Side-chain swaps in a minibinder against a DNA methyltransferase repair protein

The target is methylated-DNA--protein-cysteine methyltransferase from Bacillota.

Target sequence: MTAWQSYASPVGELLLAADEEGLTGLWLAGEKYFPGVPEDAPQETPVLEETKRWLDIYFAGREPDFLPPLHLAGSPFRQEVWALLRQIPYGETTTYRALAEAVARKRGLRRMSAQAVGGAVGHNPISIIVPCHRVVGSDGSLTGYAGGLERKVQLLRLEGVDMSRLYVPKKGTAL

Starting minibinder sequence: MSTEQKKREVKLVLEIALEWLLDNPGADVYEEGRELYREMLPDMPYEEFDRYFRRYAREYYRNR

The two are predicted to dock like this:
């Protein structure tokens, strides 16, 4: 059974969802794949409490030194991409190309579709904790964030990312 | 690439194409599969890819 809670953050309302195995979702309000507020009453669970403590530390401008249990559901391909996202250090970025190259190396392919990887990144069900906001274009473009480019900039700045080589494209899209 | 490797990689292409269709209702899985093939499997002859891909796509839709 999935429990949920809301969390008021500097980047807007967040919805948190967890089952007995771990956190199943974290969405920013208005995010592309946001499932809507559940009809049943919110509940507190140990996973949701731990997640809120994590968010308190994160939004205070610090890197949390723990991770709540996560229960990610998705295809093997999505799980592989999300696992790579979790390896991106706090305050650093990577590119869609670099992620695609990492997938290709693991599978013995000459090339992996950067668009396919971008799709998997955009379907990340646990925003912020699984850090899809840390993925940028190879030319520094901040295109592609399910929560919107403004929020992406806010998260990266909070983490102390060097924004000097990054830019908001004149015609950008959410993933 | 061994036969088992080829099958595995064509199944991956189908998996990715099907995920694309979730975001793009009405899209053609075979068209998306061809696009991914060109990028991901340039060394596999198209006829071989197409044969595996169509088989796996039909199996997927039969079992829904």
């Amino acid at each position: 059974m999935t429990a949920w809670q809301s969390y008021a953050s500097p980047v807007g309302e967040l919805l948190l969802a967890a089952d007995e195995e771990g956190l199943t979702g974290l969405w920013l309000a208005g995010e592309k794949y946001f499932p809507g507020v559940p009809e049943d009453a919110p509940q507190e669970t140990p996973v949701l409490e731990e997640t809120k403590r994590w968010l308190d530390i994160y939004f205070a401008g610090r890197e949390p030194d723990f991770l709540p249990p996560l229960h990610l559901a998705g295809s093997p391909f999505r799980q592989e991409v999300w696992a790579l996202l979790r390896q991106i250090p706090y305050g650093e970025t990577t590119t869609y190309r670099a992620l695609a190259e990492a997938v290709a190396r693991k599978r013995g392919l000459r090339r992996m579709s950067a668009q396919a990887v971008g799709g998997a990144v955009g379907h990340n069900p646990i925003s912020i904790i699984v850090p899809c906001h840390r993925v940028v274009g190879s030319d520094g473009s901040l295109t592609g964030y399910a929560g919107g480019l403004e929020r992406k900039v806010q998260l990266l700045r909070l983490e102390g990312v060097d924004m000097s080589r990054l830019y908001v494209p004149k015609k950008g899209t959410a993933l | 690439m061994s036969t088992e490797q080829k099958k595995r990689e064509v199944k991956l292409v189908l998996e990715i194409a099907l995920e694309w269709l979730l975001d793009n209702p009405g899209a053609d899985v075979y068209e998306e599969g061809r696009e991914l093939y060109r990028e991901m499997l340039p060394d596999m002859p198209y006829e071989e890819f197409d044969r595996y891909f169509r088989r796996y796509a039909r199996e997927y839709y039969r079992n829904r």

However plausible they look, the structures and binding effects described here are computed, not measured.

We begin with Glu19Asp, in the binder's first helix, where Glu19 hydrogen-bonds to target Ser75 and lies against target Arg78 in a salt bridge. The swap is predicted to be neutral, so the starting design remains the running best. Asp19 makes the same contacts, while binder Asp23 also pairs with Arg78 and binder Gln5 reaches the backbone of target Gly108. Either length of acid seems to serve here.

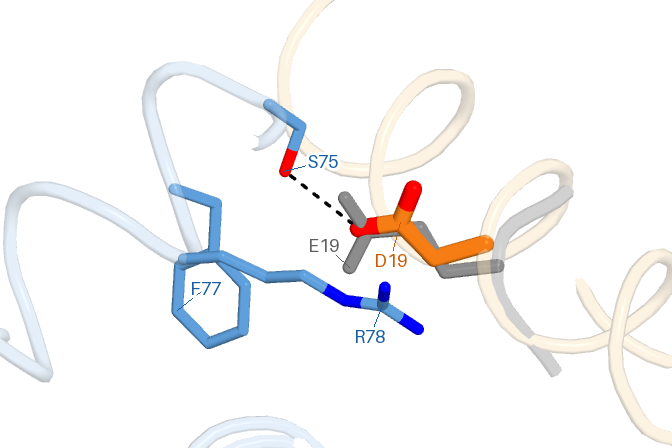
Glu19Asp beside target Ser75, Phe77 and Arg78, with the old side chain in gray, the new one in orange and target residues in blue. These views use one predicted model apiece and draw its polar contacts as dashes; the discussion ignores those that don't recur across predictions.

Glu35Arg takes us to the second helix, where Glu35 has no lasting contact with the target. Computed binding goes up, and this variant becomes the running best. Arg35 hydrogen-bonds to target Gln115, probably because a long side chain ending in hydrogen-bond donors can reach it.

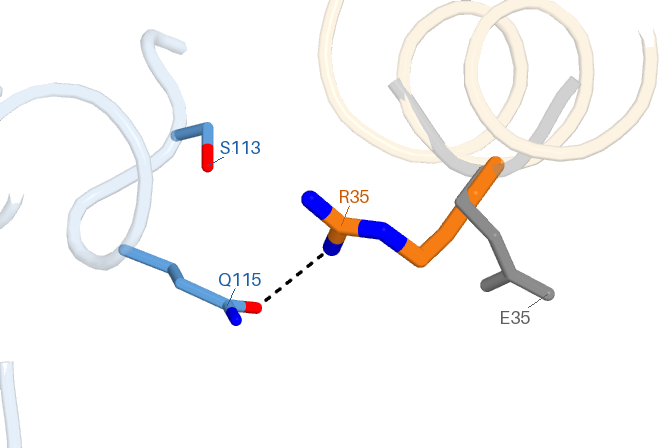
Glu35Arg, with target Ser113 and Gln115.

Glu9Ala trims a first-helix residue that rests against target Leu109. The result is a large predicted gain, and we carry it forward. Ala9 only grazes Leu109, and binder Pro42 now settles against target Arg111. Pressing a charged group against a leucine may have cost more than the contact was worth.

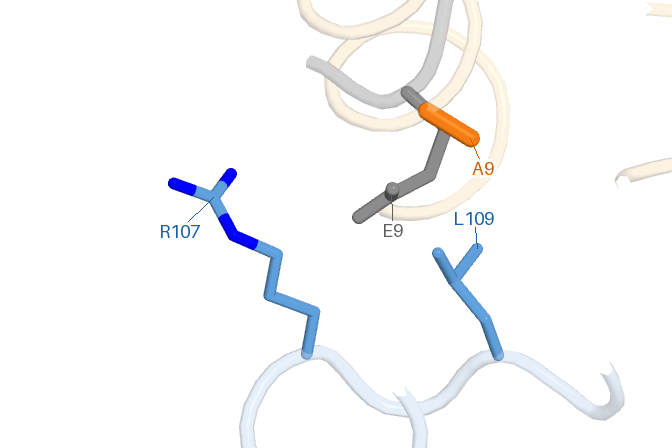
Glu9Ala, with target Arg107 and Leu109.

Glu19Arg reverses the charge of the residue that engages target Ser75 and Arg78. Computed binding drops sharply. The variant cannot be placed reliably on the target, so we have no new contacts to read, but a likely cause is that repulsion from Arg78 replaces the salt bridge.

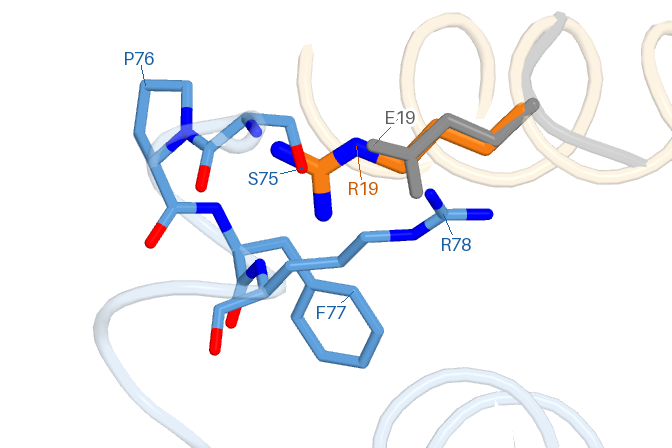
Glu19Arg overlaid on the running best's pose, near target Ser75, Pro76, Phe77 and Arg78.

Leu36Thr changes a second-helix residue that just brushes target Ser113 and Ala116. This is predicted to be deleterious, and we keep the leucine. Thr36 makes no persistent contact with the target. The larger, nonpolar leucine may fill space at the interface or support its neighbours in the binder.

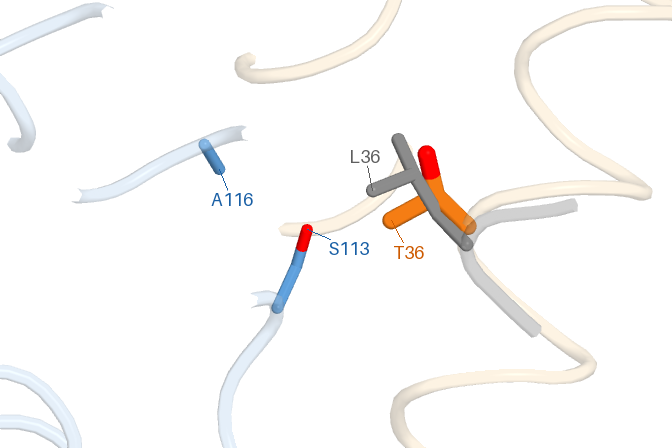
Leu36Thr, with target Ser113 and Ala116.

Ile16Val/Leu36Gln changes that same leucine together with first-helix Ile16, which sits against target Phe77 and Ala116. The pair gives a large predicted loss. Val16 keeps those partners, Gln36 hydrogen-bonds to target Ser113 and Gln115, and binder Trp20 meets Gln115. However, binder Leu12 leaves Phe77, and binder Glu15 loses target Ser75. The new polar contacts apparently cannot offset a less well seated first helix, though we cannot say which swap is responsible.

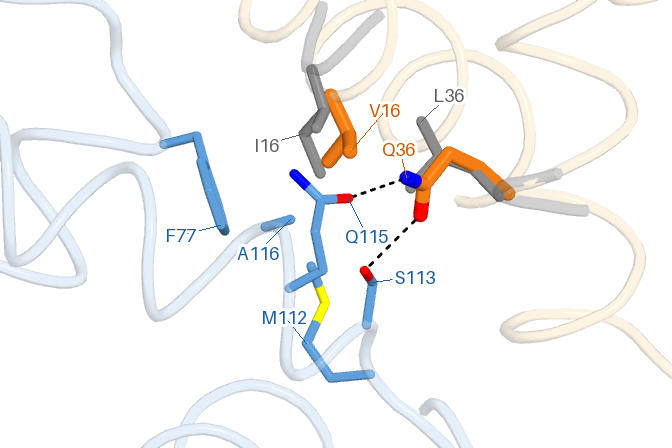
Ile16Val/Leu36Gln, with target Phe77, Met112, Ser113, Gln115 and Ala116.

Arg35Lys replaces the binder's hydrogen-bond partner for target Gln115. Computed binding is essentially unchanged, and Arg35 stays. Lysine also bonds to Gln115, suggesting that either long, positively charged donor will do.

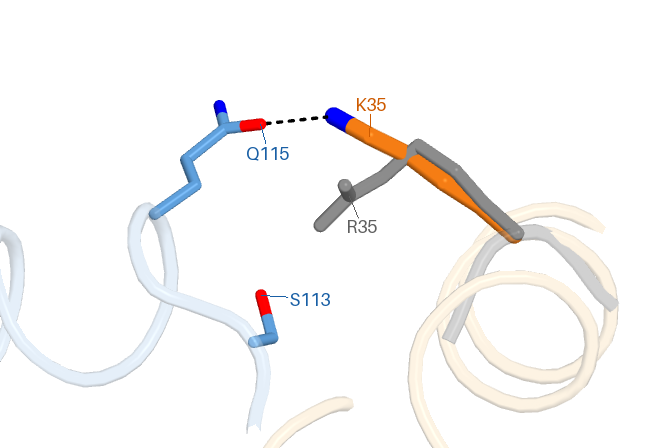
Arg35Lys, with target Ser113 and Gln115.

Glu19Asp/Leu22Glu shortens the acid facing target Ser75 and Arg78 and replaces Leu22, a helical turn away, which has no stable target contact. The combination is predicted to be beneficial and becomes the running best. Asp19 keeps the old contacts, and Glu22 adds its own salt bridge to Arg78. Binder Glu15 trades its Ser75 hydrogen bond for contact with target Pro76, and binder Asp23 bonds to target Tyr33. Since Glu19Asp alone was neutral earlier, Glu22 is the likelier contributor, although the swaps may work together.

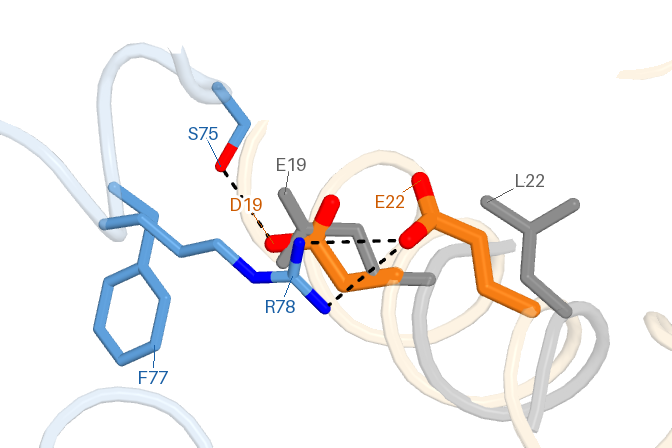
Glu19Asp/Leu22Glu, with target Ser75, Phe77 and Arg78.

Now take Asp19Thr/Met40Leu. Asp19 holds target Ser75 and Arg78, while Met40, in the second helix, lies against target Met112 and Ser113. Computed binding falls steeply. Thr19 keeps the hydrogen bond but cannot form the salt bridge, and Leu40 keeps the methionine's partners and adds target Arg111. First-helix contacts shift too, with binder Leu12 moving from target Phe77 to Met112. The missing charge is a plausible cause, but the new shape at position 40 could also matter.

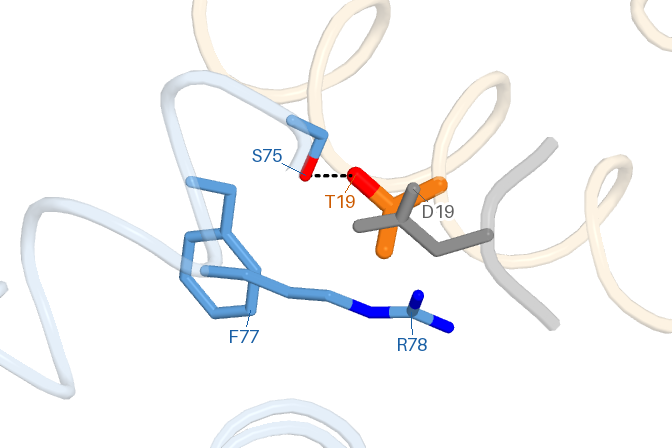
Asp19Thr, with target Ser75, Phe77 and Arg78.

Leu12Arg puts a charge where a first-helix leucine nestles against target Phe77 and Arg107. The predicted loss is large, and no dependable bound arrangement emerges. Arginine probably spoils the nonpolar fit while bringing positive charge close to Arg107.

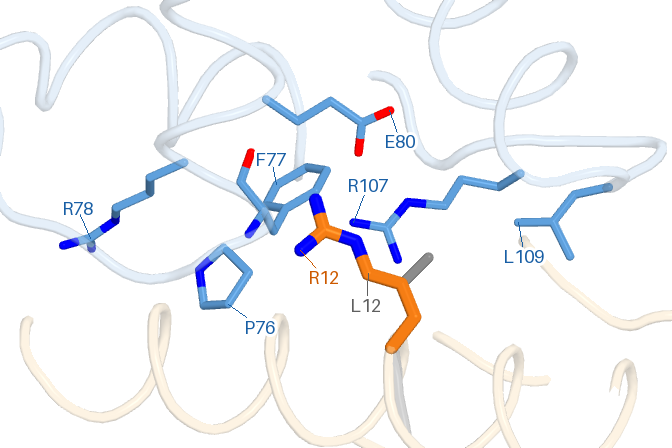
Leu12Arg overlaid on the running best's pose, among target residues including Phe77, Glu80, Arg107 and Leu109.

Leu12Glu/Asp19Glu puts the opposite charge at that site by Phe77 and Arg107, and lengthens the acid facing target Ser75 and Arg78. It is predicted to be strongly deleterious. Glu12 forms a salt bridge with Arg107 but gives up Phe77. Glu19 preserves its contacts, while binder Glu15 and Ile16 lose some packing. Because both acids were tolerated at position 19, suspicion falls mainly on losing the leucine's hydrophobic surface.

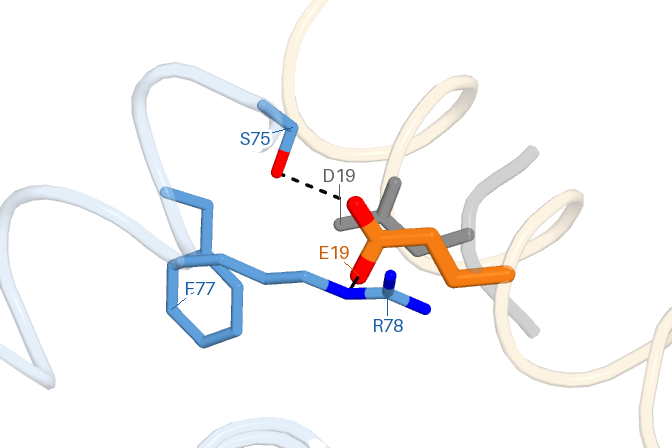
The Asp19Glu swap of Leu12Glu/Asp19Glu, with target Ser75, Phe77 and Arg78.

Asp19Glu/Asp43Ser combines that same lengthening with a swap in a binder loop, where Asp43 forms a salt bridge with target Arg110. Computed binding goes down. Glu19 still engages target Ser75 and Arg78, but Ser43 hardly reaches Arg110, and binder Pro42 comes away from target Arg111. A looser hold by the loop is the likely explanation, though Asp43Ser is not tested alone.

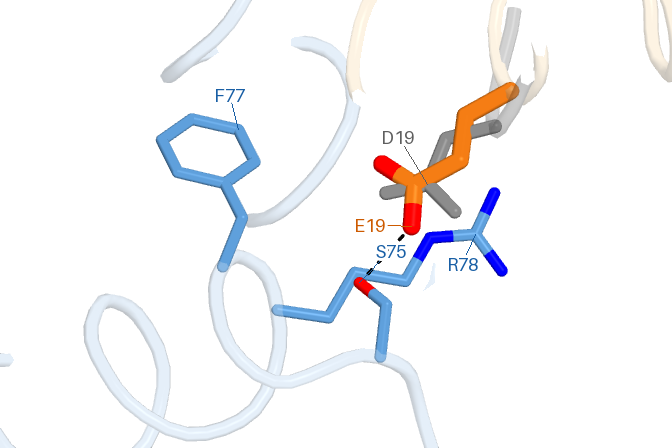
The Asp19Glu swap of Asp19Glu/Asp43Ser, with target Ser75, Phe77 and Arg78.

Consider Glu15Phe/Tyr46Phe. Glu15 lies against target Ser75 and Pro76 and hydrogen-bonds to the backbone of target Phe77, whereas Tyr46, in the third helix, has no regular target contact. Here we get a large predicted loss. Phe15 retains only Pro76, Phe46 stays out of contact, and binder Arg35 loses its bond to target Gln115. A phenyl ring cannot replace the hydrogen bond to the backbone, which may explain the result, although position 46 could affect the binder's own fold.

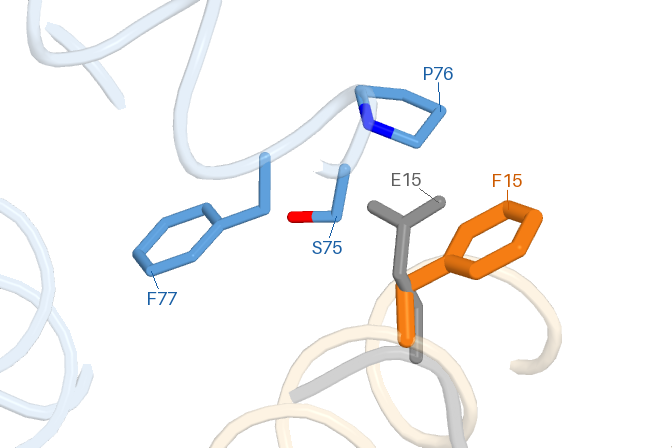
Glu15Phe, with target Ser75, Pro76 and Phe77.

Leu12Arg/Leu36His replaces the leucine against target Phe77 and Arg107 and the one that skims target Ser113. Computed binding is far lower, with no trustworthy placement on the target. Leu12Arg did this much alone, so we learn little about the histidine.

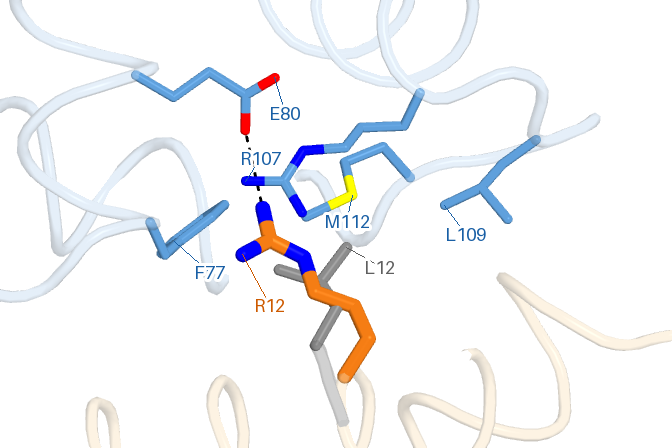
Leu12Arg, with target Phe77, Glu80, Arg107, Leu109 and Met112.

Glu15Lys/Asp19Leu exchanges the acids that contact the target from Ser75 through Arg78. This brings a heavy predicted loss. Lys15 has no settled partner, and Leu19 touches target Ser75, Phe77 and Arg78 without the hydrogen bond or salt bridge. Binder Leu12 also slips off Phe77. This patch seems to need polar partners that packing cannot replace, though the two effects are not separated.

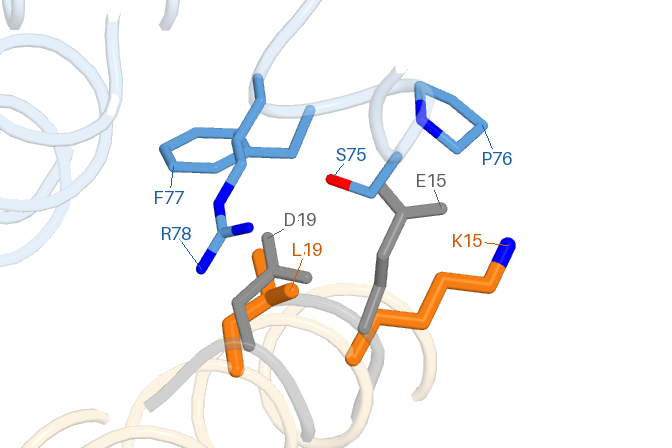
Glu15Lys/Asp19Leu, with target Ser75, Pro76, Phe77 and Arg78.

Ile16Glu places an acid where isoleucine rests on target Phe77 and Ala116. The swap is predicted to be highly deleterious. The bound structure is too uncertain to interpret, but burying a charge against those nonpolar side chains would probably be costly.

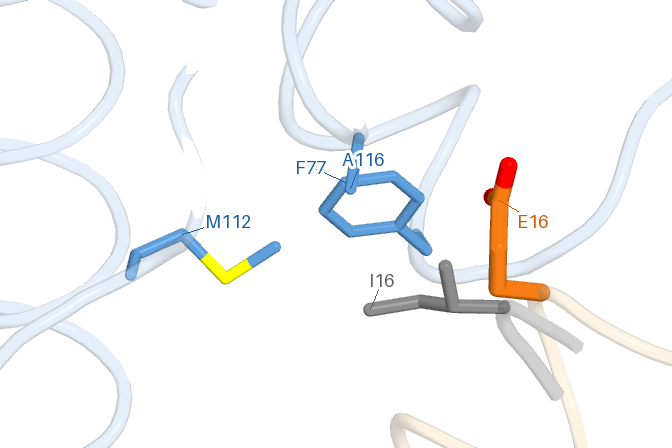
Ile16Glu, with target Phe77, Met112 and Ala116.

The best design overall is therefore Glu9Ala/Glu19Asp/Leu22Glu/Glu35Arg, with a large predicted gain over the start and a confidently modelled interface.

Its sequence: MSTEQKKRAVKLVLEIALDWLEDNPGADVYEEGRRLYREMLPDMPYEEFDRYFRRYAREYYRNR

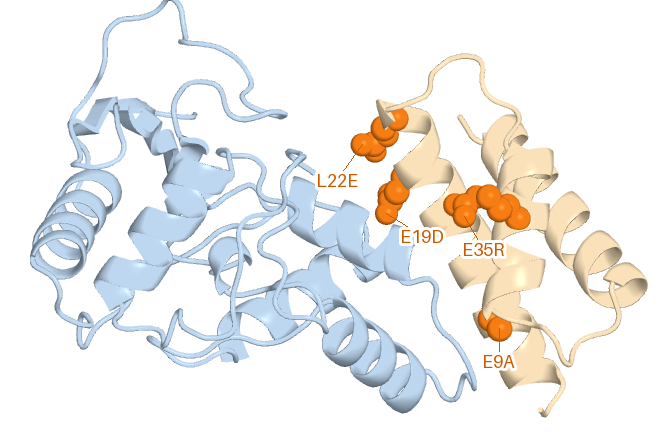
The whole final complex, with the target in pale blue, the binder in pale orange and side chains that differ from the start as orange spheres.

So what does this target want from a binder? The predictions favor a hydrophobic centre, with binder Leu12 and Ile16 against target Phe77. Beside it they favor acids: Glu15 at the Phe77 backbone, Asp or Glu at position 19 for target Ser75 and Arg78, and Glu22 for that same arginine. Further along the binder, they favor Arg or Lys at 35 for target Gln115, and leucine at 36. Met40 against target Met112 and Asp43 opposite target Arg110 also look worth keeping, though that evidence comes from paired swaps. At position 9, beside target Leu109, small alanine is preferred to glutamate.

The predictions argue against charge at binder positions 12 and 16, a positive residue at 19, and giving up the acids at 15 and 19. They also suggest that a new hydrogen bond or salt bridge is a poor trade when Leu12 loses its place on target Phe77.